Designing an antibody Fv against methionyl-tRNA formyltransferase

A methionine in a surface loop, flanked by a glycine and a proline, marks this binding site on methionyl-tRNA formyltransferase from Liberibacter africanus. All structures and binding effects described here come from computation, and none has been measured in an experiment.

Target sequence: MEMAIAEKIAKDETRVDFFQSAENVHNHIRALSPFPGAWLEMMIGSKCERVKLLESQLVDGVGMPGEIIDKNFTIACSHGAVCIMRLQRAGGKALNIEDLILGSSIIVGCIVG

Starting design: VH: QVQLVQSGAEVKKPGSSVKVSCKASGGTFSNQAISWVRQAPGQGLEWMGWIIPINGKTNYAQKFQGRVIITADESSNTAYMELNSLKSEDTAVYYCAKRGGYSYRNGVEIGPSNSMIWGQGTMVTVSS VL: DIVLTQTPLSLPVSLGDQASISCRSSQSLLDKNGNAEYHWYLQKPGQSPKLLIYKDSNLDSGVPDRFSGSGSGTDFTLKISRVEAEDLGVYFCSQLVNGGVYTFGAGTKLELK

Folding the sequences together gives this model.
């Protein structure tokens, strides 16, 4: 009973918060991958979608926290940035970022979170 | 192309407040940050802060912390900057600005932009 | 805090002269591609600043190629190979730093002798 309660993770606790360091964001993504999955909302094409982030890499970069800062799906944090390597759209299979970019538009300059 | 249209010039007395509006025309800014920058007569540019309208989060320059309130109304595509406890030193042109955004789709890059798209400016004069 | 030191503050020229304006940052910030987040703006009297150069050396659309930007680390330079009347005004350097903060140099007034 208490073990089941301890394993229950509130949905808002798994959402990515980019108002922290890139290292903390990276660790959040790693700790929750592949299940239950760190998630964010973002525009893909003309639609706002919930997306799980499965794999990331620490990189140098600056921007607004949560901002997509280049075409390779690099997202700025309060300090540094994370480059998303693998993700999963709602109802879809896990994809490498290269495969998503080929099939969909990503708006550089957009804030995600 | 998105244009930022600001409210008109204002004359204020010391100790009062001013609220300047900044409306997006030809688009939206709910998914991008809106920054406020001022310029006193004959002086340089001074960053005041920004807001991310989609989540309401803000970041203020230390100099203005406690005096500035930046807000946004997504339904009207309008951001606001309120500066309280005005002094003569606050006489300036106040600009809103947003970061330009580009898309990448199917091998076609419309380029990222790290530049600002600027409003026309709002002159605020503080005099007794 | 990051400080941009811009020199000279005033640059008197004759039309046709070469002009050079320097900007030095108290801190070097590079993205994962080695690009600094330095930008150059021109502000003419009664107008908003206009972007000239972004990310060190990239000319904005419609900017003549007599403008160039260069630099490395903390030292950045804007050059005009042959000054024209429409080039007169105040030039600002700007740097984007962590947390999406913009910092501006004090400006350089390019004016006729």
């Amino acid at each position: 009973m208490e073990m089941a309660i301890a394993e229950k993770i509130a949905k808002d606790e798994t959402r990515v918060d980019f108002f922290q360091s890139a290292e903390n964001v990276h660790n959040h993504i790693r700790a929750l991958s592949p299940f239950p999955g760190a998630w964010l909302e973002m525009m893909i094409g003309s639609k706002c979608e919930r997306v799980k982030l499965l794999e990331s890499q620490l990189v140098d970069g600056v921007g607004m926290p949560g901002e997509i800062i280049d075409k390779n799906f690099t997202i700025a944090c309060s300090h540094g940035a994370v480059c998303i390597m693998r993700l999963q759209r709602a109802g879809g299979k896990a994809l490498n970022i290269e495969d998503l970019i080929l099939g969909s538009s990503i708006i550089v300059g957009c804030i995600v979170g | 192309q998105v244009q930022l249209v600001q409210s008109g010039a204002e004359v204020k007395k010391p100790g009062s407040s001013v609220k300047v509006s900044c409306k997006a025309s030809g688009g939206t800014f709910s998914n991008q940050a809106i920054s406020w920058v001022r310029q006193a007569p004959g002086q340089g540019l001074e960053w005041m802060g920004w807001i991310i309208p989609i989540n309401g989060k803000t970041n203020y320059a230390q100099k203005f912390q406690g005096r500035v309130i930046i807000t946004a109304d997504e339904s009207s595509n309008t951001a606001y900057m309120e500066l309280n406890s005005l002094k003569s030193e606050d006489t300036a042109v106040y600009y809103c600005a947003k970061r330009g955004g580009y898309s990448y789709r199917n091998g076609v890059e419309i380029g990222p932009s790290n530049s600002m798209i600027w409003g026309q400016g709002t002159m605020v004069t503080v005099s007794s | 805090d990051i400080v941009l030191t811009q020199t000279p503050l005033s640059l008197p020229v004759s039309l046709g002269d070469q002009a050079s304006i320097s900007c030095r940052s108290s801190q070097s910030l590079l993205d994962k591609n080695g690009n600094a987040e330095y930008h150059w703006y021109l502000q003419k009297p009664g107008q908003s600043p206009k972007l000239l150069i972004y990310k060190d050396s990239n000319l904005d659309s419609g900017v003549p190629d007599r403008f160039s930007g260069s630099g490395s680390g903390t030292d950045f330079t804007l050059k005009i190979s042959r000054v024209e009347a429409e080039d007169l005004g105040v030039y600002f350097c700007s740097q984007l730093v962590n947390g999406g903060v913009y910092t501006f140099g004090a400006g350089t007034k390019l004016e006729l002798k």

The antibody's heavy and light chain residues are marked HC and LC, and unmarked residues belong to the target. Numbering runs sequentially along each chain and follows no antibody scheme.

In the starting model, that methionine, Met64, lies against HC Ala33 and HC Trp50. CDR-H3 hydrogen bonds to the target strand carrying Ile106 and Val108, while the light chain meets the loops around Val62 and His79.

Problem. How does LC N98G, in CDR-L3, compare with the starting design?

Solution. It comes out behind in the prediction and is set aside. LC Asn98 rests against His79 and hydrogen bonds to the backbone of Gly80. Glycine does neither and only grazes Val62, which probably accounts for the decline. The backbone bond between LC Lys32 and Asp60 also disappears.

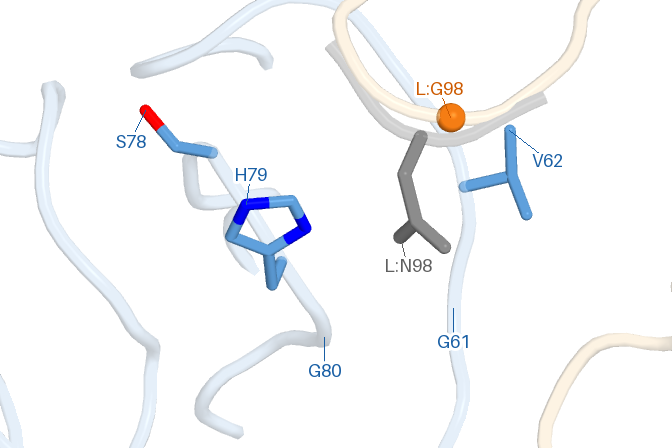
LC N98G, with the old side chain in gray, the new residue in orange, and target residues including Val62, His79 and Gly80 in blue. Here and below, any dashes link polar atoms that lie close in one sampled model; some don't hold up in repeat predictions, and the text doesn't count them.

Problem. What does LC N33D/N35Q do in CDR-L1?

Solution. The pair is predicted to boost binding, and this variant becomes the best design so far. Neither asparagine has a steady target contact, nor does LC Gln35. LC Asp33 sits near Asp70, where like charges would ordinarily repel. The contacts do not explain the gain, and neither mutation can be credited alone.

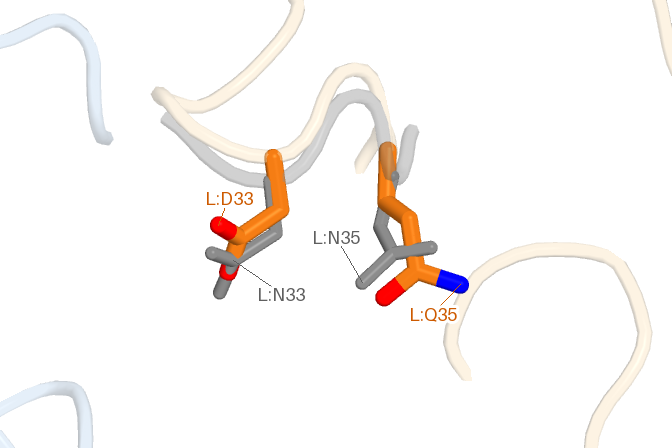
LC N33D/N35Q, with no target residue close enough to draw.

Problem. How does HC N55Y, in CDR-H2, fare?

Solution. Predicted binding is about the same, so the mutation is not kept. HC Asn55 has no steady partner, whereas tyrosine lies against Val112 and Gly113 and hydrogen bonds to the Gly113 backbone. Meanwhile HC Lys57 loses its salt bridge with Asp17, which may cancel the benefit.

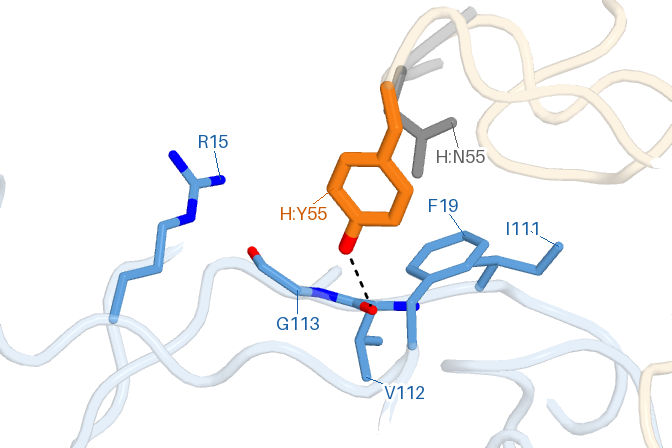
HC N55Y beside target Phe19, Val112 and Gly113.

Problem. What happens with a long, charged side chain in CDR-L3, as in LC N98R?

Solution. The calculation strongly disfavors it, and it is dropped. Arginine still leans on His79 but lacks asparagine's bond to the Gly80 backbone, and a new contact between LC Leu96 and Gly63 does not compensate. Both glycine and arginine lose that bond, suggesting that a short amide has the reach this loop needs.

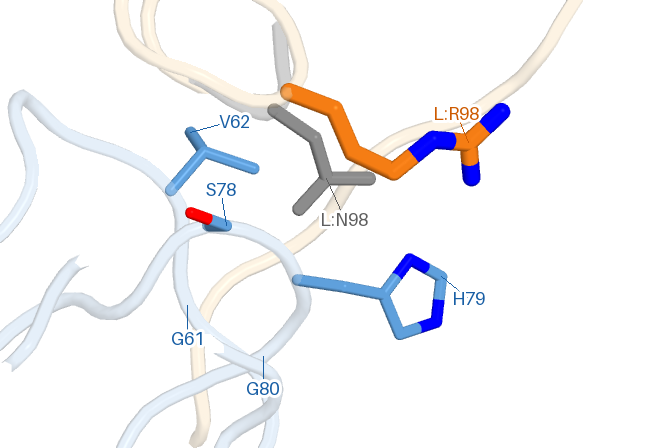
LC N98R beside target Ser78, His79 and Gly80.

Problem. What is the effect of HC R99N/Y102L in CDR-H3?

Solution. This variant is a poorer predicted binder and is not kept. HC Arg99 lies against Glu67 and forms a salt bridge with it, while the shorter, neutral asparagine only brushes Glu67 and Met64. HC Leu102 preserves tyrosine's packing and backbone bond with Val108, and LC Tyr102 gains contact with Met64. The lost salt bridge is the likelier cause, although the mutations are not separated.

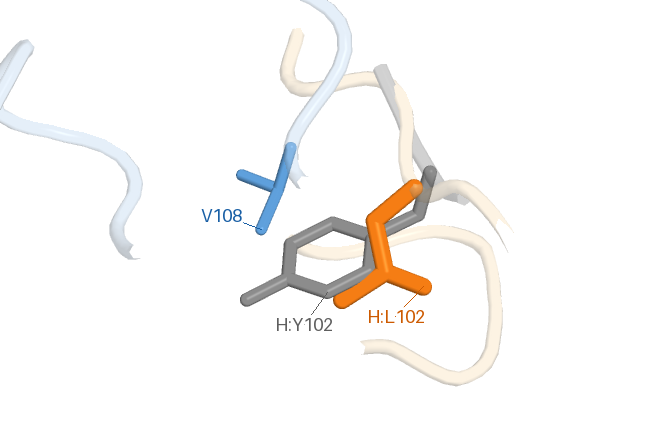
HC Y102L beside target Val108.

Problem. How does another CDR-H3 pair, HC Y102I/R105L, compare?

Solution. It comes out ahead in the prediction, and both mutations are carried forward. HC Ile102 keeps the backbone bond with Val108, though not tyrosine's packing there. HC Arg105 only skims Ile101, Ser104 and Ser105, whereas leucine settles against Ser104, and HC Asn106 gains a hydrogen bond to the Gly103 backbone. The loop may fit more closely, but either mutation could be responsible.

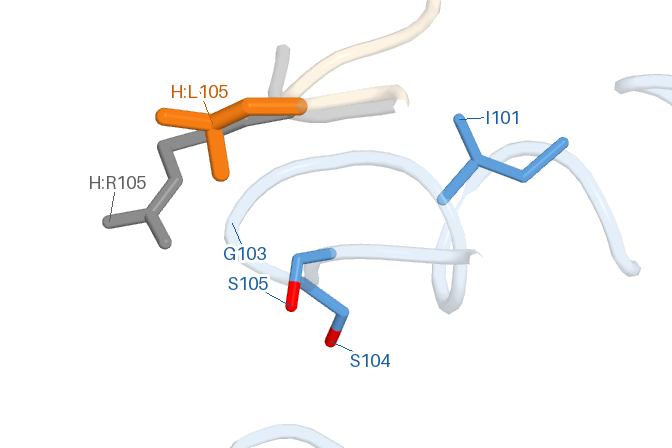
HC R105L near target Ile101, Gly103, Ser104 and Ser105.

Problem. What follows from LC V97F in CDR-L3?

Solution. The variant is expected to be a much weaker binder and is discarded. LC Val97 makes only glancing contact with Val62, and phenylalanine adds little beyond grazing Gly63. HC Asn31 gains contact with Met43, but CDR-H3 loses its packing against Glu67 and Ser104 and its bond to Gly103. The bulky ring may disturb how the neighboring loops sit.

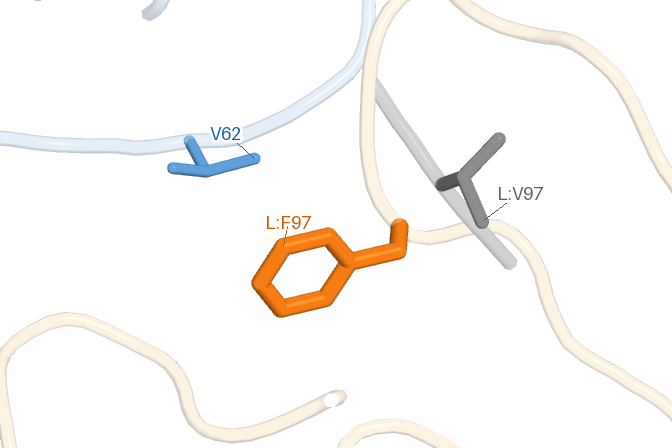
LC V97F near target Val62, with the old binder laid onto the new pose.

Problem. How do two arginines, HC Y104R/LC E37R, affect the design?

Solution. They are predicted to diminish binding and are not adopted. HC Tyr104 lies against Lys71 and Val108 and makes a backbone bond with Ile106, but arginine there holds no steady contact. In CDR-L1, LC Arg37 trades glutamate's contact with Val62 for a salt bridge with Glu67. The pose shifts, gaining heavy chain contacts at Glu41, Met43 and Gly109 while losing the Val108 backbone bond and some packing at Met64 and Glu67. The additions apparently cannot replace the original fit.

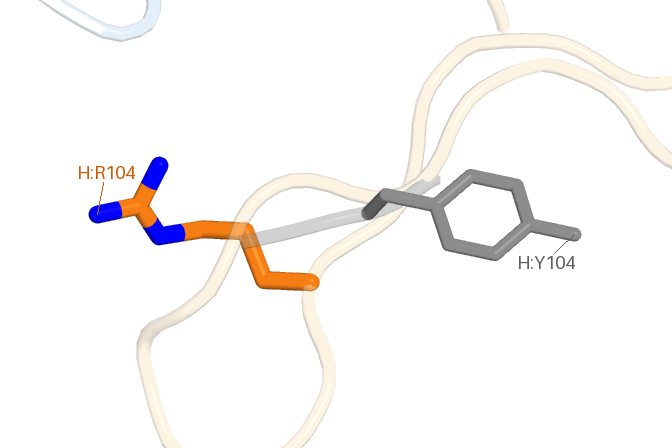
HC Y104R, with the old binder laid onto the new pose and no target residue close enough to draw.

Problem. What does LC D31K/G100F do across CDR-L1 and CDR-L3?

Solution. It falls far behind in the prediction and is dropped. LC Lys31 loses aspartate's light contact with Asp60 and Gly61. LC Phe100 reaches Phe19, Pro65 and Ser78 but gives up glycine's backbone bond with Gly63. Among other rearrangements, HC Trp50 loses contact with Pro65. The new ring may compete for space that is already well used, though the lysine could also contribute.

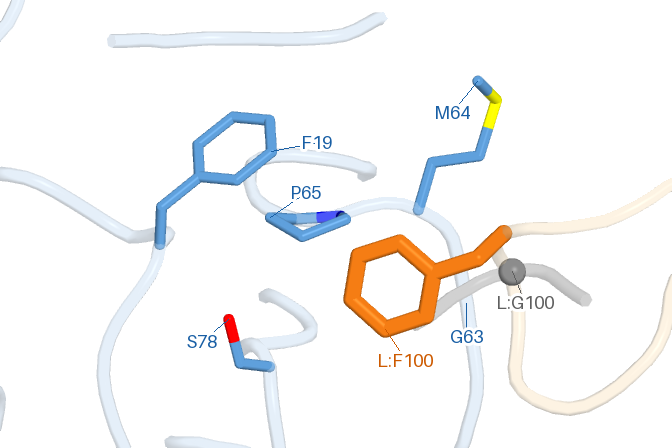
LC G100F among target Phe19, Gly63, Met64, Pro65 and Ser78.

Problem. What if LC D31N makes that CDR-L1 position neutral?

Solution. The prediction is essentially level, so aspartate stays. Asparagine brushes Asp60 and Gly61 just as aspartate does, suggesting that the negative charge matters little here. Elsewhere, LC Lys55 gains a bond to the Ile69 backbone, while CDR-H3 loses contacts with Gly103 and Ser104.

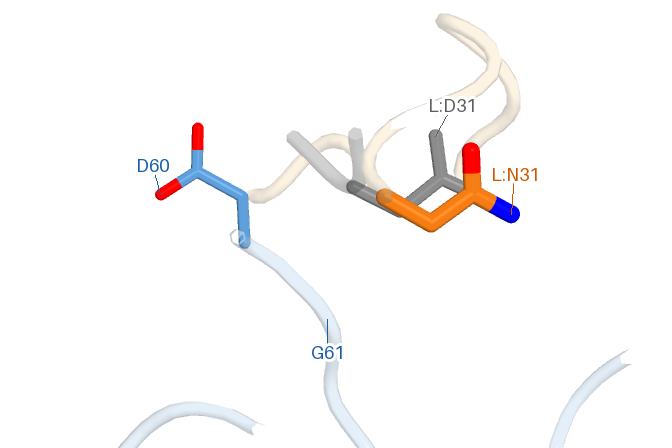
LC D31N beside target Asp60 and Gly61.

Problem. How does HC N55S/Y104D fare?

Solution. The calculation disfavors it, leaving the best design so far unchanged. HC Ser55 meets Gly113, where asparagine only grazes Phe19, and HC Pro112 gains contact with Gly109. However, HC Asp104 loses tyrosine's hold on Lys71, Ile106 and Val108. The backbone bond from HC Ile102 to Val108 goes too, along with packing at Glu67 and Ser104. Charge of either sign seems ill suited to HC position 104, although neither charged mutation is tested alone.

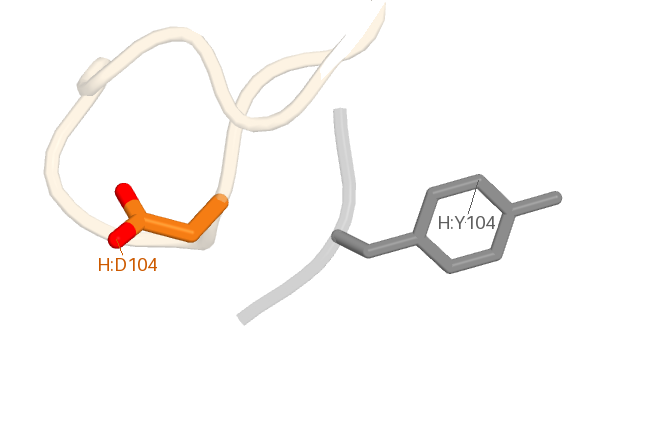
HC Y104D, with the old binder laid onto the new pose and no target residue within drawing range.

Problem. What comes of HC S103F/Y104I in CDR-H3?

Solution. Expected binding hardly changes, and the pair is not kept. HC Ser103 skims Ile106 and Ile107, while phenylalanine rests on Ser105 and Ile107. HC Ile104 retains tyrosine's contacts, including the backbone bond, and adds packing with Ile106. Farther along, the loop exchanges some contacts for others between Ile101 and Ser104. A nonaromatic hydrophobic residue thus seems able to serve at HC position 104, at least alongside HC Phe103.

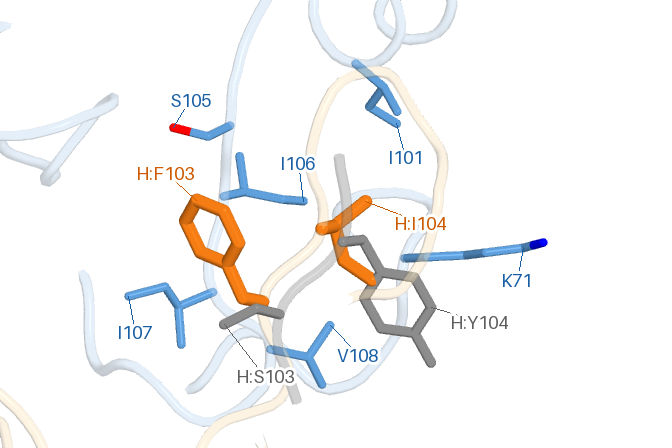
HC S103F/Y104I beside target Lys71, Ser105, Ile106, Ile107 and Val108.

Problem. What is the result of HC I102L/LC L30D?

Solution. This is a far poorer predicted binder, and it is set aside. HC Leu102 loses isoleucine's backbone bond with Val108, and in CDR-L1, LC Asp30 loses leucine's faint contact with Asp60 and Gly61. The pose shifts, bringing new contacts at Glu41, Met64 and Gly109 but costing HC Tyr104 its hold on Ile106 and Val108. Leucine keeps the Val108 bond in the earlier HC R99N/Y102L variant, so the aspartate or the combination may be responsible.

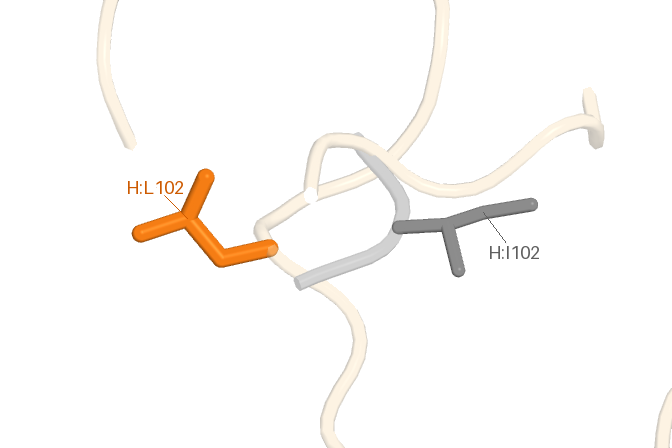
HC I102L, with the old binder laid onto the new pose and no target residue near enough to show.

Problem. What does removing a methyl group with HC A33G do in CDR-H1?

Solution. The mutation is favored by the calculation and joins the best design so far. Alanine presses against Met64, whereas glycine only brushes Met64 and Ile111. In turn, HC Ile52 reaches Met64 and HC Ile54 reaches Ile111, although CDR-H3 loses contacts with Gly103 and Ser104. The smaller residue plausibly lets the hydrophobic side chains of CDR-H2 move closer.

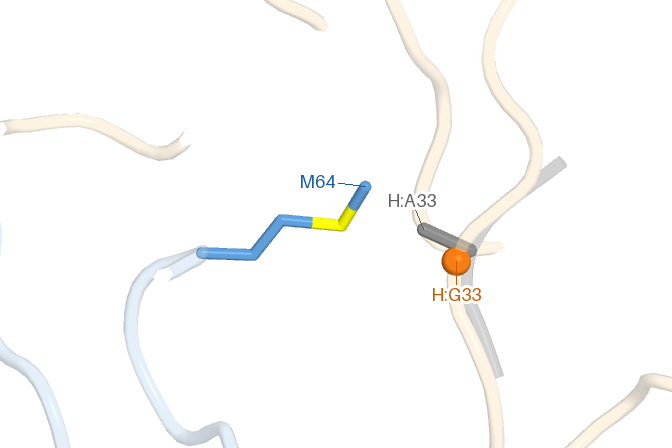
HC A33G beside target Met64.

Problem. How does HC N31R, also in CDR-H1, compare?

Solution. The variant is expected to be a stronger binder and is kept. Arginine preserves asparagine's backbone bond with Ile111, lies along Met43 and Cys110, and adds side-chain hydrogen bonds to the backbones of Glu41 and Ile111. Its long hydrocarbon stem and hydrogen-donating tip appear to suit this patch of sulfur-containing side chains and available carbonyls, outweighing the lost contact between HC Ile54 and Ile111.

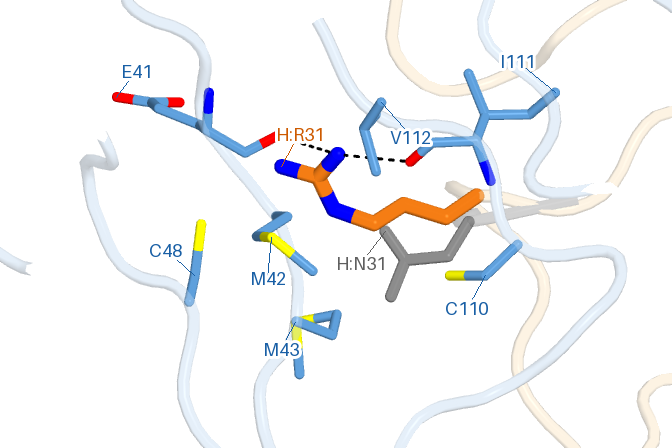
HC N31R among target Glu41, Met43, Cys110 and Ile111.

Problem. What happens when HC R99G/LC G99T alters both CDR3 loops?

Solution. Binding is predicted to diminish, so neither mutation is retained. HC Gly99 cannot make arginine's salt bridge with Glu67. LC Thr99 touches Ser78 but loses glycine's backbone bond to it, and neighboring LC Asn98 lets go of His79 and Gly80. A new salt bridge from HC Arg31 to Glu41 and a bond from LC Lys55 to Ile69 seem insufficient to compensate. Either mutation could account for the decline.

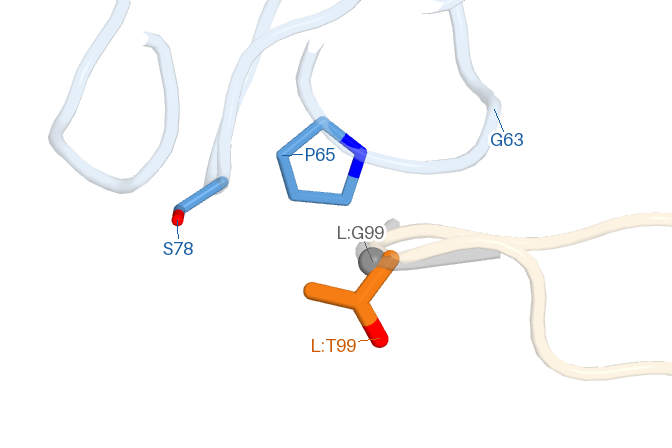
LC G99T near target Gly63, Pro65 and Ser78.

The best design overall carries HC N31R/A33G/Y102I/R105L and LC N33D/N35Q. It comes out far ahead of the start in the prediction, and its interface is modelled with confidence.

Final design: VH: QVQLVQSGAEVKKPGSSVKVSCKASGGTFSRQGISWVRQAPGQGLEWMGWIIPINGKTNYAQKFQGRVIITADESSNTAYMELNSLKSEDTAVYYCAKRGGISYLNGVEIGPSNSMIWGQGTMVTVSS VL: DIVLTQTPLSLPVSLGDQASISCRSSQSLLDKDGQAEYHWYLQKPGQSPKLLIYKDSNLDSGVPDRFSGSGSGTDFTLKISRVEAEDLGVYFCSQLVNGGVYTFGAGTKLELK

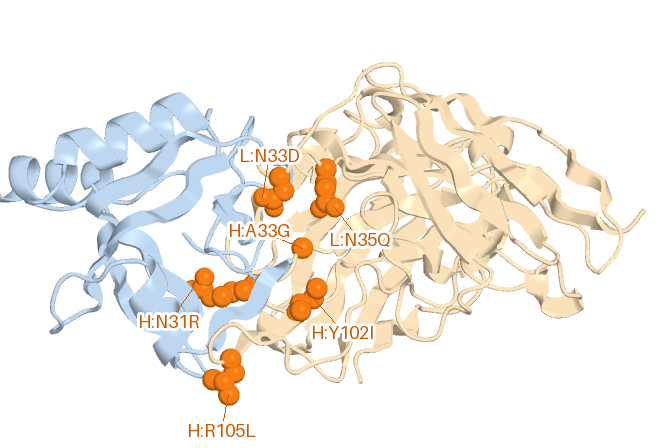
The whole final complex, with the target in pale blue, the binder in pale orange and the side chains that differ from the start as orange spheres.

Against this target, the predictions favor hydrophobic cover for Phe19, Met64, Pro65 and Ile111, supplied by HC Trp50 and HC Ile52, with a small HC Gly33 apparently leaving them room. They favor arginine at HC position 31 to reach Met43, Cys110 and the nearby backbone, and probably at HC position 99 to pair with Glu67. CDR-H3 does best with its backbone bonded to Ile106 and Val108 and a sizable uncharged side chain at HC position 104. HC Ile102 and HC Leu105 are supported only as a pair, as are LC Asp33 and LC Gln35.

On the light chain, the favored models keep LC Lys32 paired with Asp70, LC Glu37 and LC Leu96 against Val62, and the amide of LC Asn98 at His79 and Gly80. LC Gly99 and LC Gly100 supply backbone bonds to Ser78 and Gly63. The predictions argue against added bulk at LC positions 97 to 100, charge at HC position 104, and new side-chain contacts that come at the expense of the backbone bonds to Gly63, Ser78, Ile106 and Val108.